Target, a DUF1214 domain-containing protein from Pseudomonadota: MGALGGEELRPHLASITSRASIHSPEGHRHPLRRGRHPHAGEYKLKVNDVPVGGFWSISVYNADGYFEPNDLNAYSLNNVTAKKDKDCSIEVQFGGCTENSVNCLPIVQGWNYMVRLYRPHKETLDGAWKFPAAMLAK

Starting binder, a nanobody (VHH): QVKLEESGGGLVQAGGSLRLSCAASGSTGILFAMGWFRQAPGKEREFVADILSYGGTTYYADSVKGRFTIYRDNYKNTVYLQMNSLKPEDTAVYYCNAVDSTFFPDYWGQGTQVTVSS

Predicted starting complex, target first:
């Protein structure tokens, strides 16, 4: 079950989940995240040439499927505002964020993320192209 | 809290024209796209057209290409849908839609009825 099932119910916005760690079958009551403790790990993904006619975004959620307040006020990023590398790729970091971090989204225990695609091309829908997975970096 | 206020709907004879307007208010951030969907009785809501804030790129459903034109006034935060050569099958409630940088939640207007008589 996607953490943000409401997205599948929005026919006007073509969106897919490339990866979500919240596919827990226990749903919205998750006893293991009573404290909103920062997650110690750092994860990264790098993406280029996302097949969309419009935009894409990444949003980070707590185990309940909500934004978790943080001192950086950082909850999402998108391909319009994110900093790009010289080859136009975008690297996203999850966790270990400081005010000097680039494209960094804080995470907490039980976190997950969702990729949303505005105007996805068919290869994202048929699986010929996949959004890169976030991988543990530290 | 973004609010979308639609206007310009009404009754028109086939072959006629209408211009829909949708004004966005209450936004403290950039709306990345604004556009129009429509829903005829007994049918699913379908995409009509939208325009991206960044770059100004427009997209149209095949059924309206060449007849409908979408354009935007960023200073007024308003999108317009010029509908020409209207057909009875264009009869529907037209909804304004806007998305911000997260694409969730999106925002919807209340809808404006367009009725094209034969």

The site comprised target strand residues, including Phe55, Trp56, Ser57, Asn78, Arg116 and Tyr118, and loop residues, including Arg10, His12, Val80 and Arg119. The starting nanobody, the first lead, met it with all three CDRs and part of its framework. Numbering is sequential along each chain and follows no antibody scheme. All structures and outcomes here were computed predictions, untested by experiment.

## Variant 1

With p.Gly55Leu/p.Thr57Ser, the modelled interface was essentially unchanged, and the starting design remained the current lead. In CDR2, neither Gly55 nor its leucine replacement made lasting contact with the target. Ser57, unlike the threonine, hydrogen-bonded to target Arg119, including through the backbone, but the pose shifted and the new bonds brought no net gain.

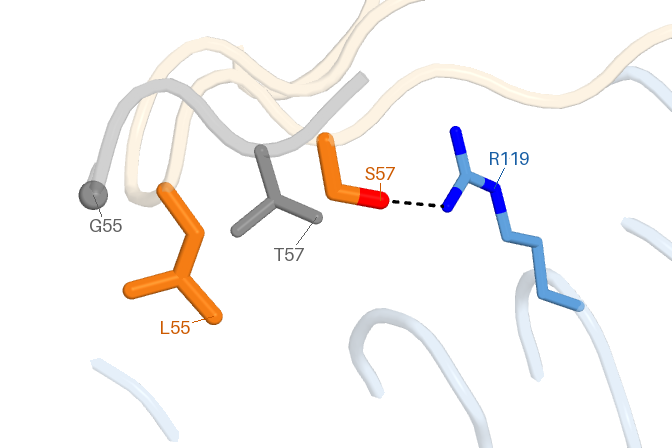
Binder edits p.Thr57Ser/p.Gly55Leu near target Arg119, with old side chains gray, new ones orange and target residues blue. Each close-up shows one of several predicted models, with close polar atoms joined by dashes; the text follows the consensus of the predictions, so the two can differ.

## Variant 2

The pair p.Thr57Ser/p.Ser101Tyr was expected neither to help nor to hurt, and was not kept. Binder Ser57 again bonded to target Arg119. In CDR3, Ser101 had only grazed the target, whereas Tyr101 packed on target Asn78 and made a backbone hydrogen bond to target Ser57. Binder Thr102 lost its own bond to that serine and Phe104 left target Arg116, so gains and losses may have cancelled.

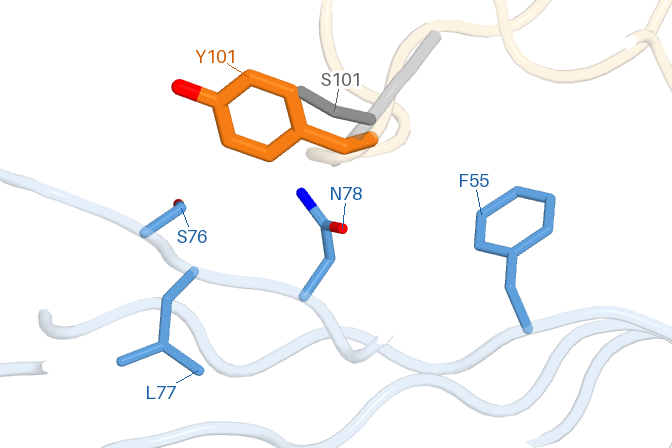
Binder edit p.Ser101Tyr with target Phe55, Ser76, Leu77 and Asn78.

## Variant 3

The modelled interface deteriorated with p.Leu52Phe/p.Asn97Asp. Binder Leu52 had rested against target Phe55 and Tyr118, while Asn97 had brushed target His12. No reliable pose emerged, so crowding by the larger ring and an unwelcome negative charge both remained conjectures.

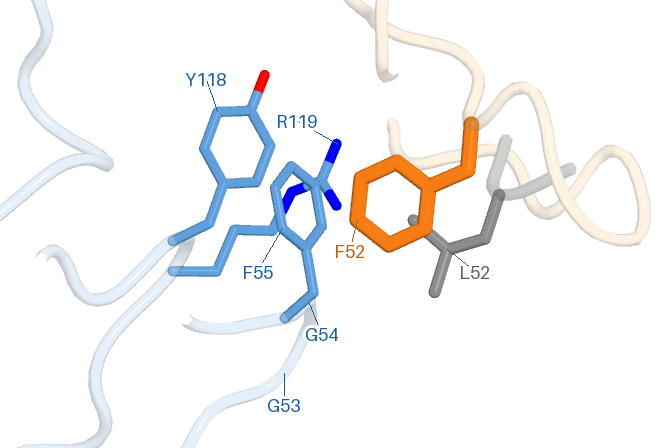
Binder edit p.Leu52Phe with target Gly54, Phe55, Tyr118 and Arg119.

## Variant 4

Combining p.Thr102Ile/p.Asp106Asn in CDR3 was expected to hurt. Binder Thr102 had made a backbone hydrogen bond to target Ser57, and Asp106 had formed a salt bridge with target Arg10 and a hydrogen bond to His12. Neutral asparagine cannot form a salt bridge, a plausible cost, but the variant could not be placed with confidence.

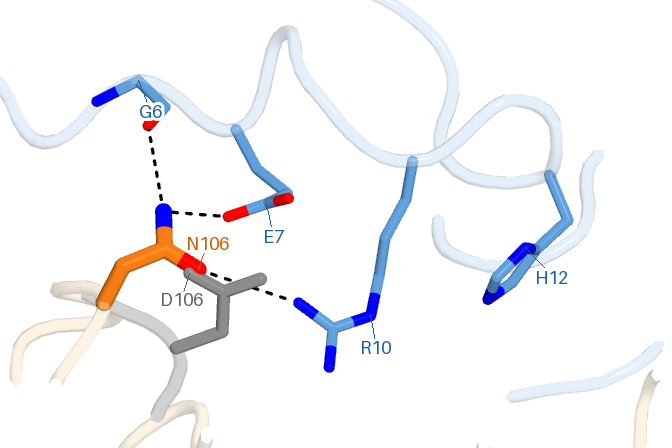
Binder edit p.Asp106Asn with target Glu7, Arg10 and His12.

## Variant 5

For p.Asn97Asp/p.Ser101Asp, the modelled interface deteriorated and the current lead stood. Both binder residues had touched the target only lightly, Asn97 at His12 and Ser101 at Ser57 and Asn78. The new pose was uncertain. Carboxylates are costly to shield from water without a partner, which may have mattered in both variants carrying Asp97.

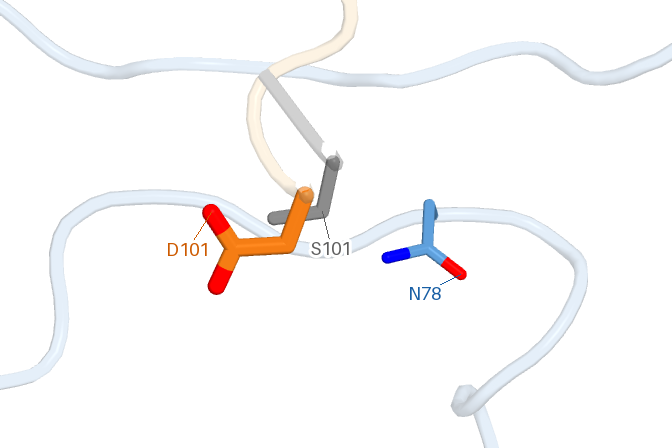
Binder edit p.Ser101Asp beside target Asn78.

## Variant 6

With p.Tyr59Asp/p.Asn97His, the modelled interface improved, and this variant became the current lead. Binder Tyr59 had packed on target Arg119, which Asp59 only grazed, and position 97 traded a faint contact with target His12 for one with Tyr118. These contacts did not explain the gain. It may have come from the shifted pose, which brought framework residues Phe37, Phe47 and Trp108 against target Pro11, His12 and Arg10, respectively.

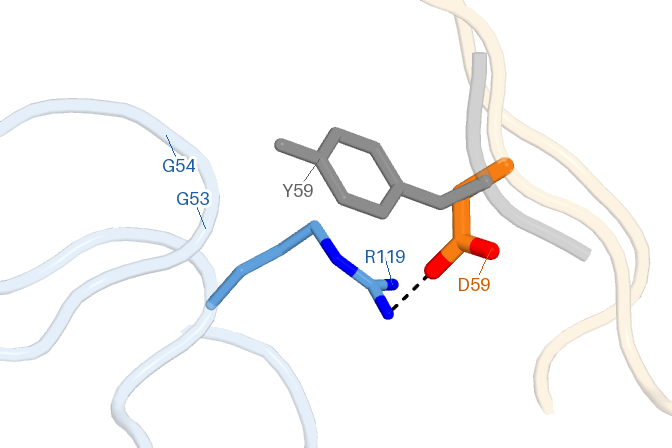
Binder edit p.Tyr59Asp with target Gly53, Gly54 and Arg119.

## Variant 7

The edits p.Ala33Arg/p.Asp50Ser were expected to hurt severely. Both binder positions had faced target Tyr118, with Ala33 in CDR1 packing on it and Asp50 in CDR2 hydrogen-bonding to it. No dependable pose was found. Arginine may have been too large, and removing an acid while adding a base probably suited the nearby target Arg119 poorly.

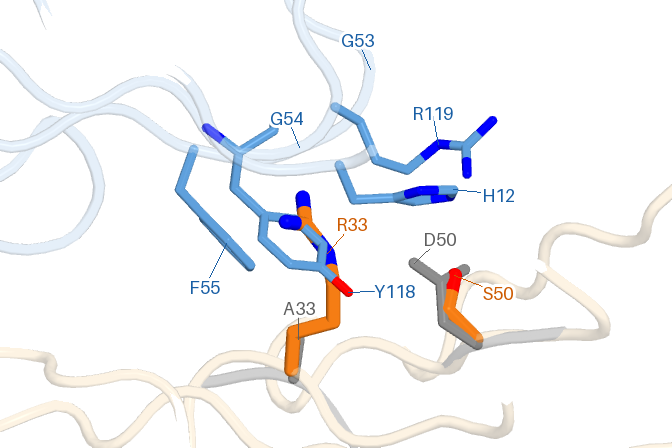
Binder edits p.Ala33Arg/p.Asp50Ser, laid onto the earlier pose, with target His12, Phe55, Tyr118 and Arg119.

## Variant 8

The modelled interface deteriorated on introducing p.Phe103Trp/p.Phe104Leu. Binder Phe103 had nestled among target Leu13, Phe55, Trp56, Ser57, Arg116 and Tyr118. Tryptophan kept much of this and gained a backbone hydrogen bond to Arg116, while Leu104 moved from target Arg116 to Tyr61. The pose shifted and binder Asp106 lost its salt bridge to target Arg10, suggesting that the reshaped CDR3 fitted at the expense of contacts elsewhere.

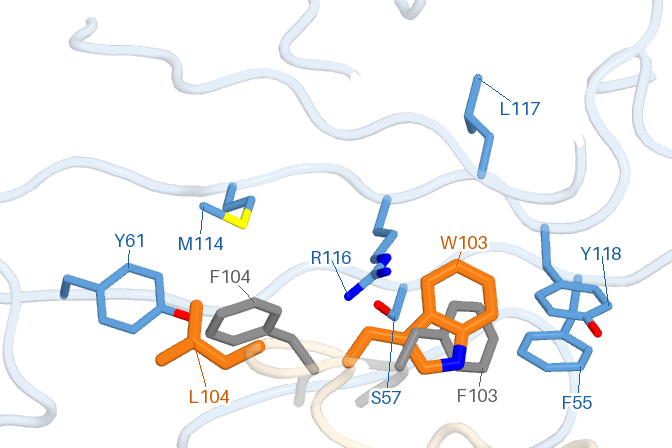
Binder edits p.Phe103Trp/p.Phe104Leu with target Phe55, Ser57, Tyr61, Arg116 and Tyr118.

## Variant 9

Next came p.Asp59Asn/p.Phe103Tyr, which was expected to hurt. Binder Asn59 skimmed target Arg119 just as the aspartate had. Tyr103, however, lost the phenylalanine's extensive packing and kept only a faint contact with target Arg116. Its hydroxyl may have found no room or partner in that pocket. Framework packing on target Pro11 and His12 also disappeared.

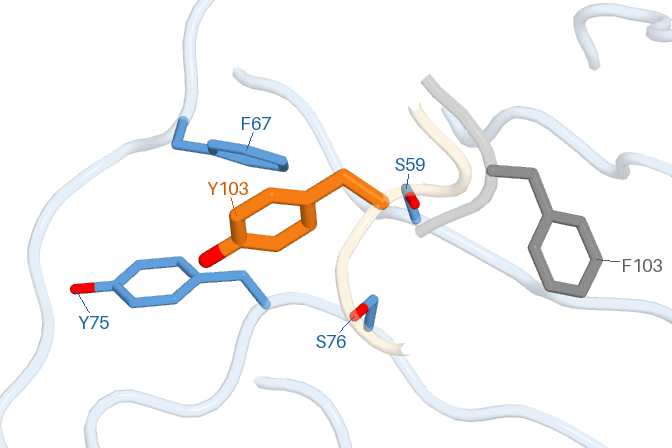
Binder edit p.Phe103Tyr, with the old binder laid onto the new pose, near target Ser59, Phe67, Tyr75 and Ser76.

## Variant 10

Under p.Phe32Asn/p.Asp106Glu, the modelled interface deteriorated. Binder Phe32 had covered target Phe55, Asn78 and Val80, whereas Asn32 reached only Phe55. Glu106 preserved the salt bridge to target Arg10 and packed on Leu13. In the shifted pose, binder Leu52 and Phe103 lost target Phe55 as other residues moved onto it, a rearrangement that could not be assigned to either edit alone.

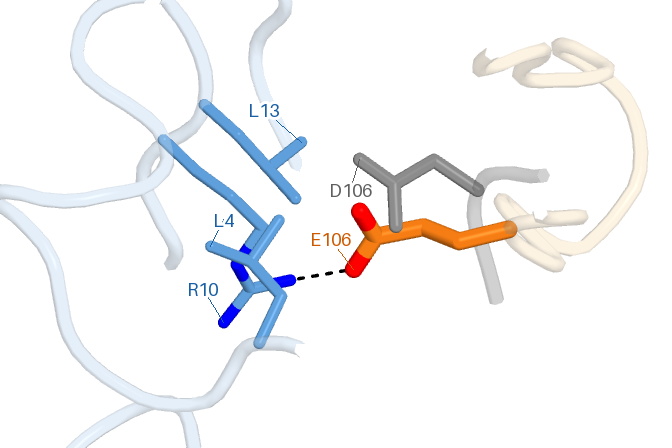
Binder edit p.Asp106Glu with target Leu4, Arg10 and Leu13.

## Variant 11

The combination p.Asp59Val/p.Phe104Tyr was expected to hurt. Binder Val59 packed on target Arg119 more fully than aspartate had, and Tyr104 retained the phenylalanine's contact with target Arg116. The cost probably lay elsewhere, since the binder shifted and lost its packing on target Pro11 and His12 and its salt bridge to Arg10.

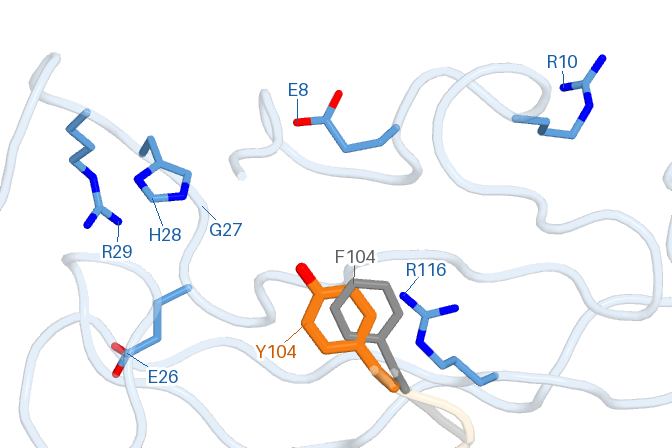
Binder edit p.Phe104Tyr with target Glu8, Arg10, His28 and Arg116.

## Variant 12

With p.Leu52Val/p.Phe103Tyr, the modelled interface deteriorated. The shorter binder Val52 still met target Phe55 but no longer reached Tyr118. Tyr103 again lost the pocket, merely brushing target His28, His30 and Arg116. Seeing this alongside two different partner edits strengthened the inference that the hydroxyl was unwelcome.

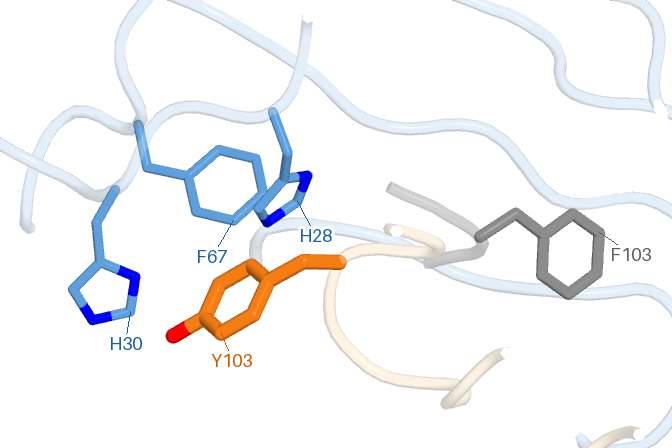
Binder edit p.Phe103Tyr, with the old binder laid onto the new pose, near target His28, His30 and Phe67.

## Variant 13

A large deterioration of the modelled interface followed p.Phe32His/p.Thr102Ser. Binder Phe32 had lain against target Phe55, Asn78 and Val80, and Thr102 had bonded through the backbone to target Ser57. Histidine keeps a ring and serine a hydroxyl, yet no credible pose resulted, leaving the size of the loss unexplained.

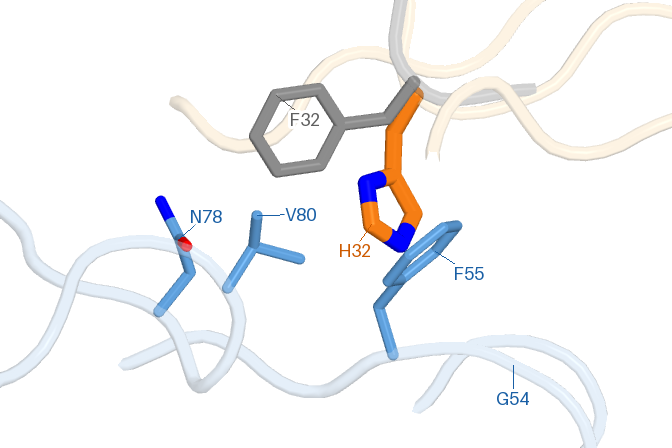
Binder edit p.Phe32His, laid onto the earlier pose, with target Gly54, Phe55, Asn78 and Val80.

## Variant 14

The pair p.Asp50Val/p.Phe104Leu was expected to hurt greatly. The side chain of binder Val50 could not replace the aspartate's hydrogen bond to target Tyr118, and Leu104 lacked the flat ring that had lain against target Arg116. Either loss could have contributed, but the pose was too uncertain to interpret.

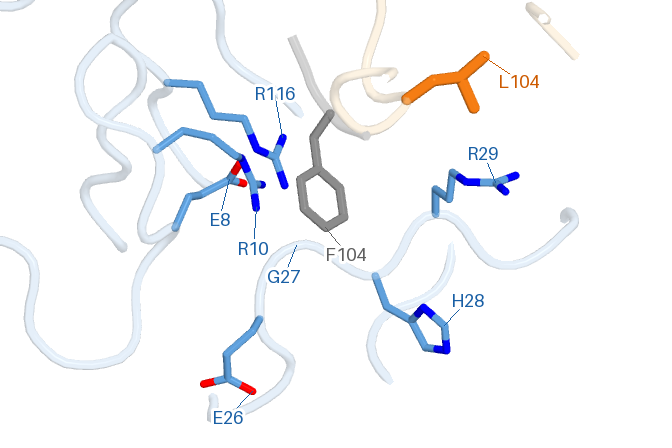
Binder edit p.Phe104Leu, laid onto the earlier pose, with target Glu8, Arg10, His28 and Arg116.

## Variant 15

The modelled interface deteriorated with p.Tyr54Ala/p.Asp106Asn. Binder Tyr54 had packed on target Phe55 and Val80, while alanine scarcely reached Val80. Asn106 removed a possible repulsion with target Glu8 but gave up the salt bridge to Arg10, only grazing Leu13 and Tyr118. The binder took a different pose, perhaps because two separate footholds were weakened together.

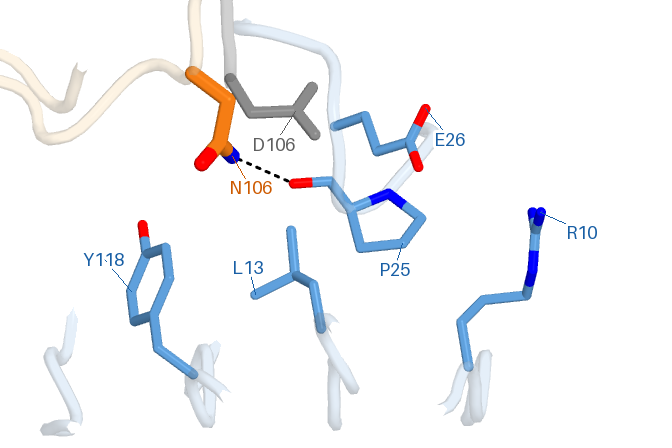
Binder edit p.Asp106Asn with target Arg10, Leu13 and Tyr118.

## Variant 16

The edits p.Phe32Gly/p.Ser101Tyr were expected to help, and were carried forward into the current lead. Binder Gly32 gave up nearly all the phenylalanine's packing. Tyr101, replacing a serine that had hardly touched the target, took over target Phe55, Asn78 and Val80 and added Thr81. Tyr101 had brought no net gain in variant 2, where Phe32 remained, so glycine may have cleared room for its ring. The backgrounds also differed in other ways, however.

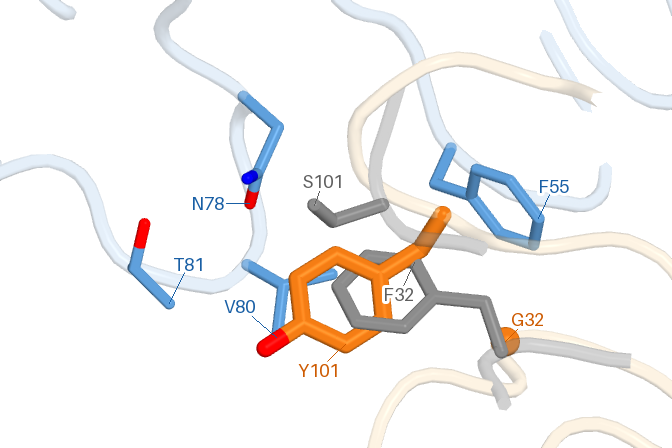
Binder edits p.Ser101Tyr/p.Phe32Gly with target Phe55, Asn78, Val80 and Thr81.

## Variant 17

The modelled interface improved with p.Val99Ile/p.Thr102Asn, which became the current lead. Binder Ile99 kept the valine's packing on target Tyr118 but left Phe55. Thr102 had by then been making a backbone hydrogen bond to target Ser76; Asn102 packed there instead and hydrogen-bonded to target Asn78, a natural partner for an amide. As the pose shifted, binder Phe47 met target Pro11 and His12, and Asp59 bonded to His12. These gains may have outweighed lost packing on target Phe55 and Val80.

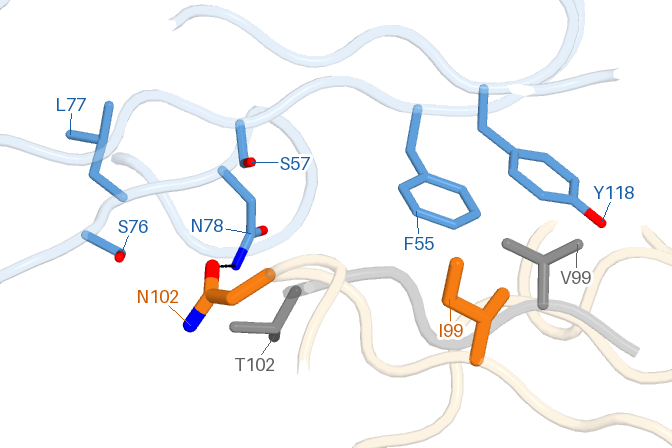
Binder edits p.Thr102Asn/p.Val99Ile with target Phe55, Ser76, Asn78 and Tyr118.

## Variant 18

With p.Ala33Met/p.Asp50Glu, the modelled interface deteriorated sharply. Binder Met33 added target Phe55 to the alanine's contact with Tyr118. Glu50 retained the hydrogen bond to target Tyr118 and the salt bridge to Arg119, and packed on both and on His12. Binder Thr57 lost a hydrogen bond to target Arg119, but the contacts alone did not account for so large a drop. Two longer side chains may have crowded the same spot.

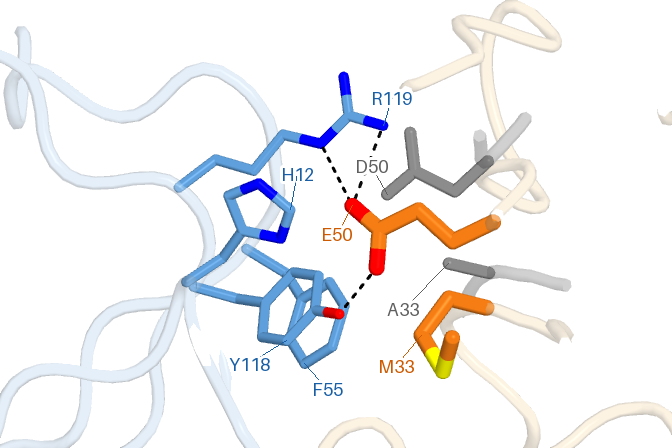
Binder edits p.Asp50Glu/p.Ala33Met with target His12, Phe55, Tyr118 and Arg119.

## The final design

The best design was variant 17, carrying p.Phe32Gly/p.Tyr59Asp/p.Asn97His/p.Val99Ile/p.Ser101Tyr/p.Thr102Asn. Its modelled interface was greatly improved over the start and was predicted with moderate confidence.

Final sequence: QVKLEESGGGLVQAGGSLRLSCAASGSTGILGAMGWFRQAPGKEREFVADILSYGGTTDYADSVKGRFTIYRDNYKNTVYLQMNSLKPEDTAVYYCHAIDYNFFPDYWGQGTQVTVSS

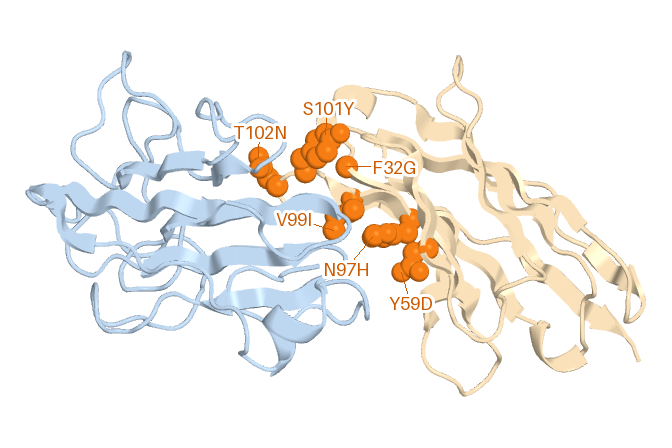
The whole final complex, with the target pale blue, the binder pale orange and side chains that differ from the start as orange spheres.

## What this target wants

The predictions favor a binder anchored by Phe103 among target Leu13, Phe55, Trp56, Ser57, Arg116, Leu117 and Tyr118, with Phe104 against target Arg116. Around target Tyr118, they favor a small Ala33, aliphatic Leu52 and Ile99, and a short acid, Asp50, which also pairs with target Arg119 while binder Thr57 hydrogen-bonds to that arginine.

They also favor an aromatic ring over target Phe55, Asn78 and Val80, best supplied here by binder Tyr101 together with Gly32, and an amide at binder position 102 to bond with target Asn78. At the target's Arg10 to His12 loop, the preferred arrangement combines a salt bridge from binder Asp106, a hydrogen bond from Asp59, and packing from framework Phe37 and Phe47.

The predictions argue against tyrosine or tryptophan at binder position 103, long side chains at 33, an acid at 97, and replacing Asp50, Phe104 or Asp106. Because every edit came paired with another, these preferences are inferences from combinations. Extra contacts at an edited residue did not guarantee a better modelled interface, so each edit is best judged by what the whole binder gains and loses.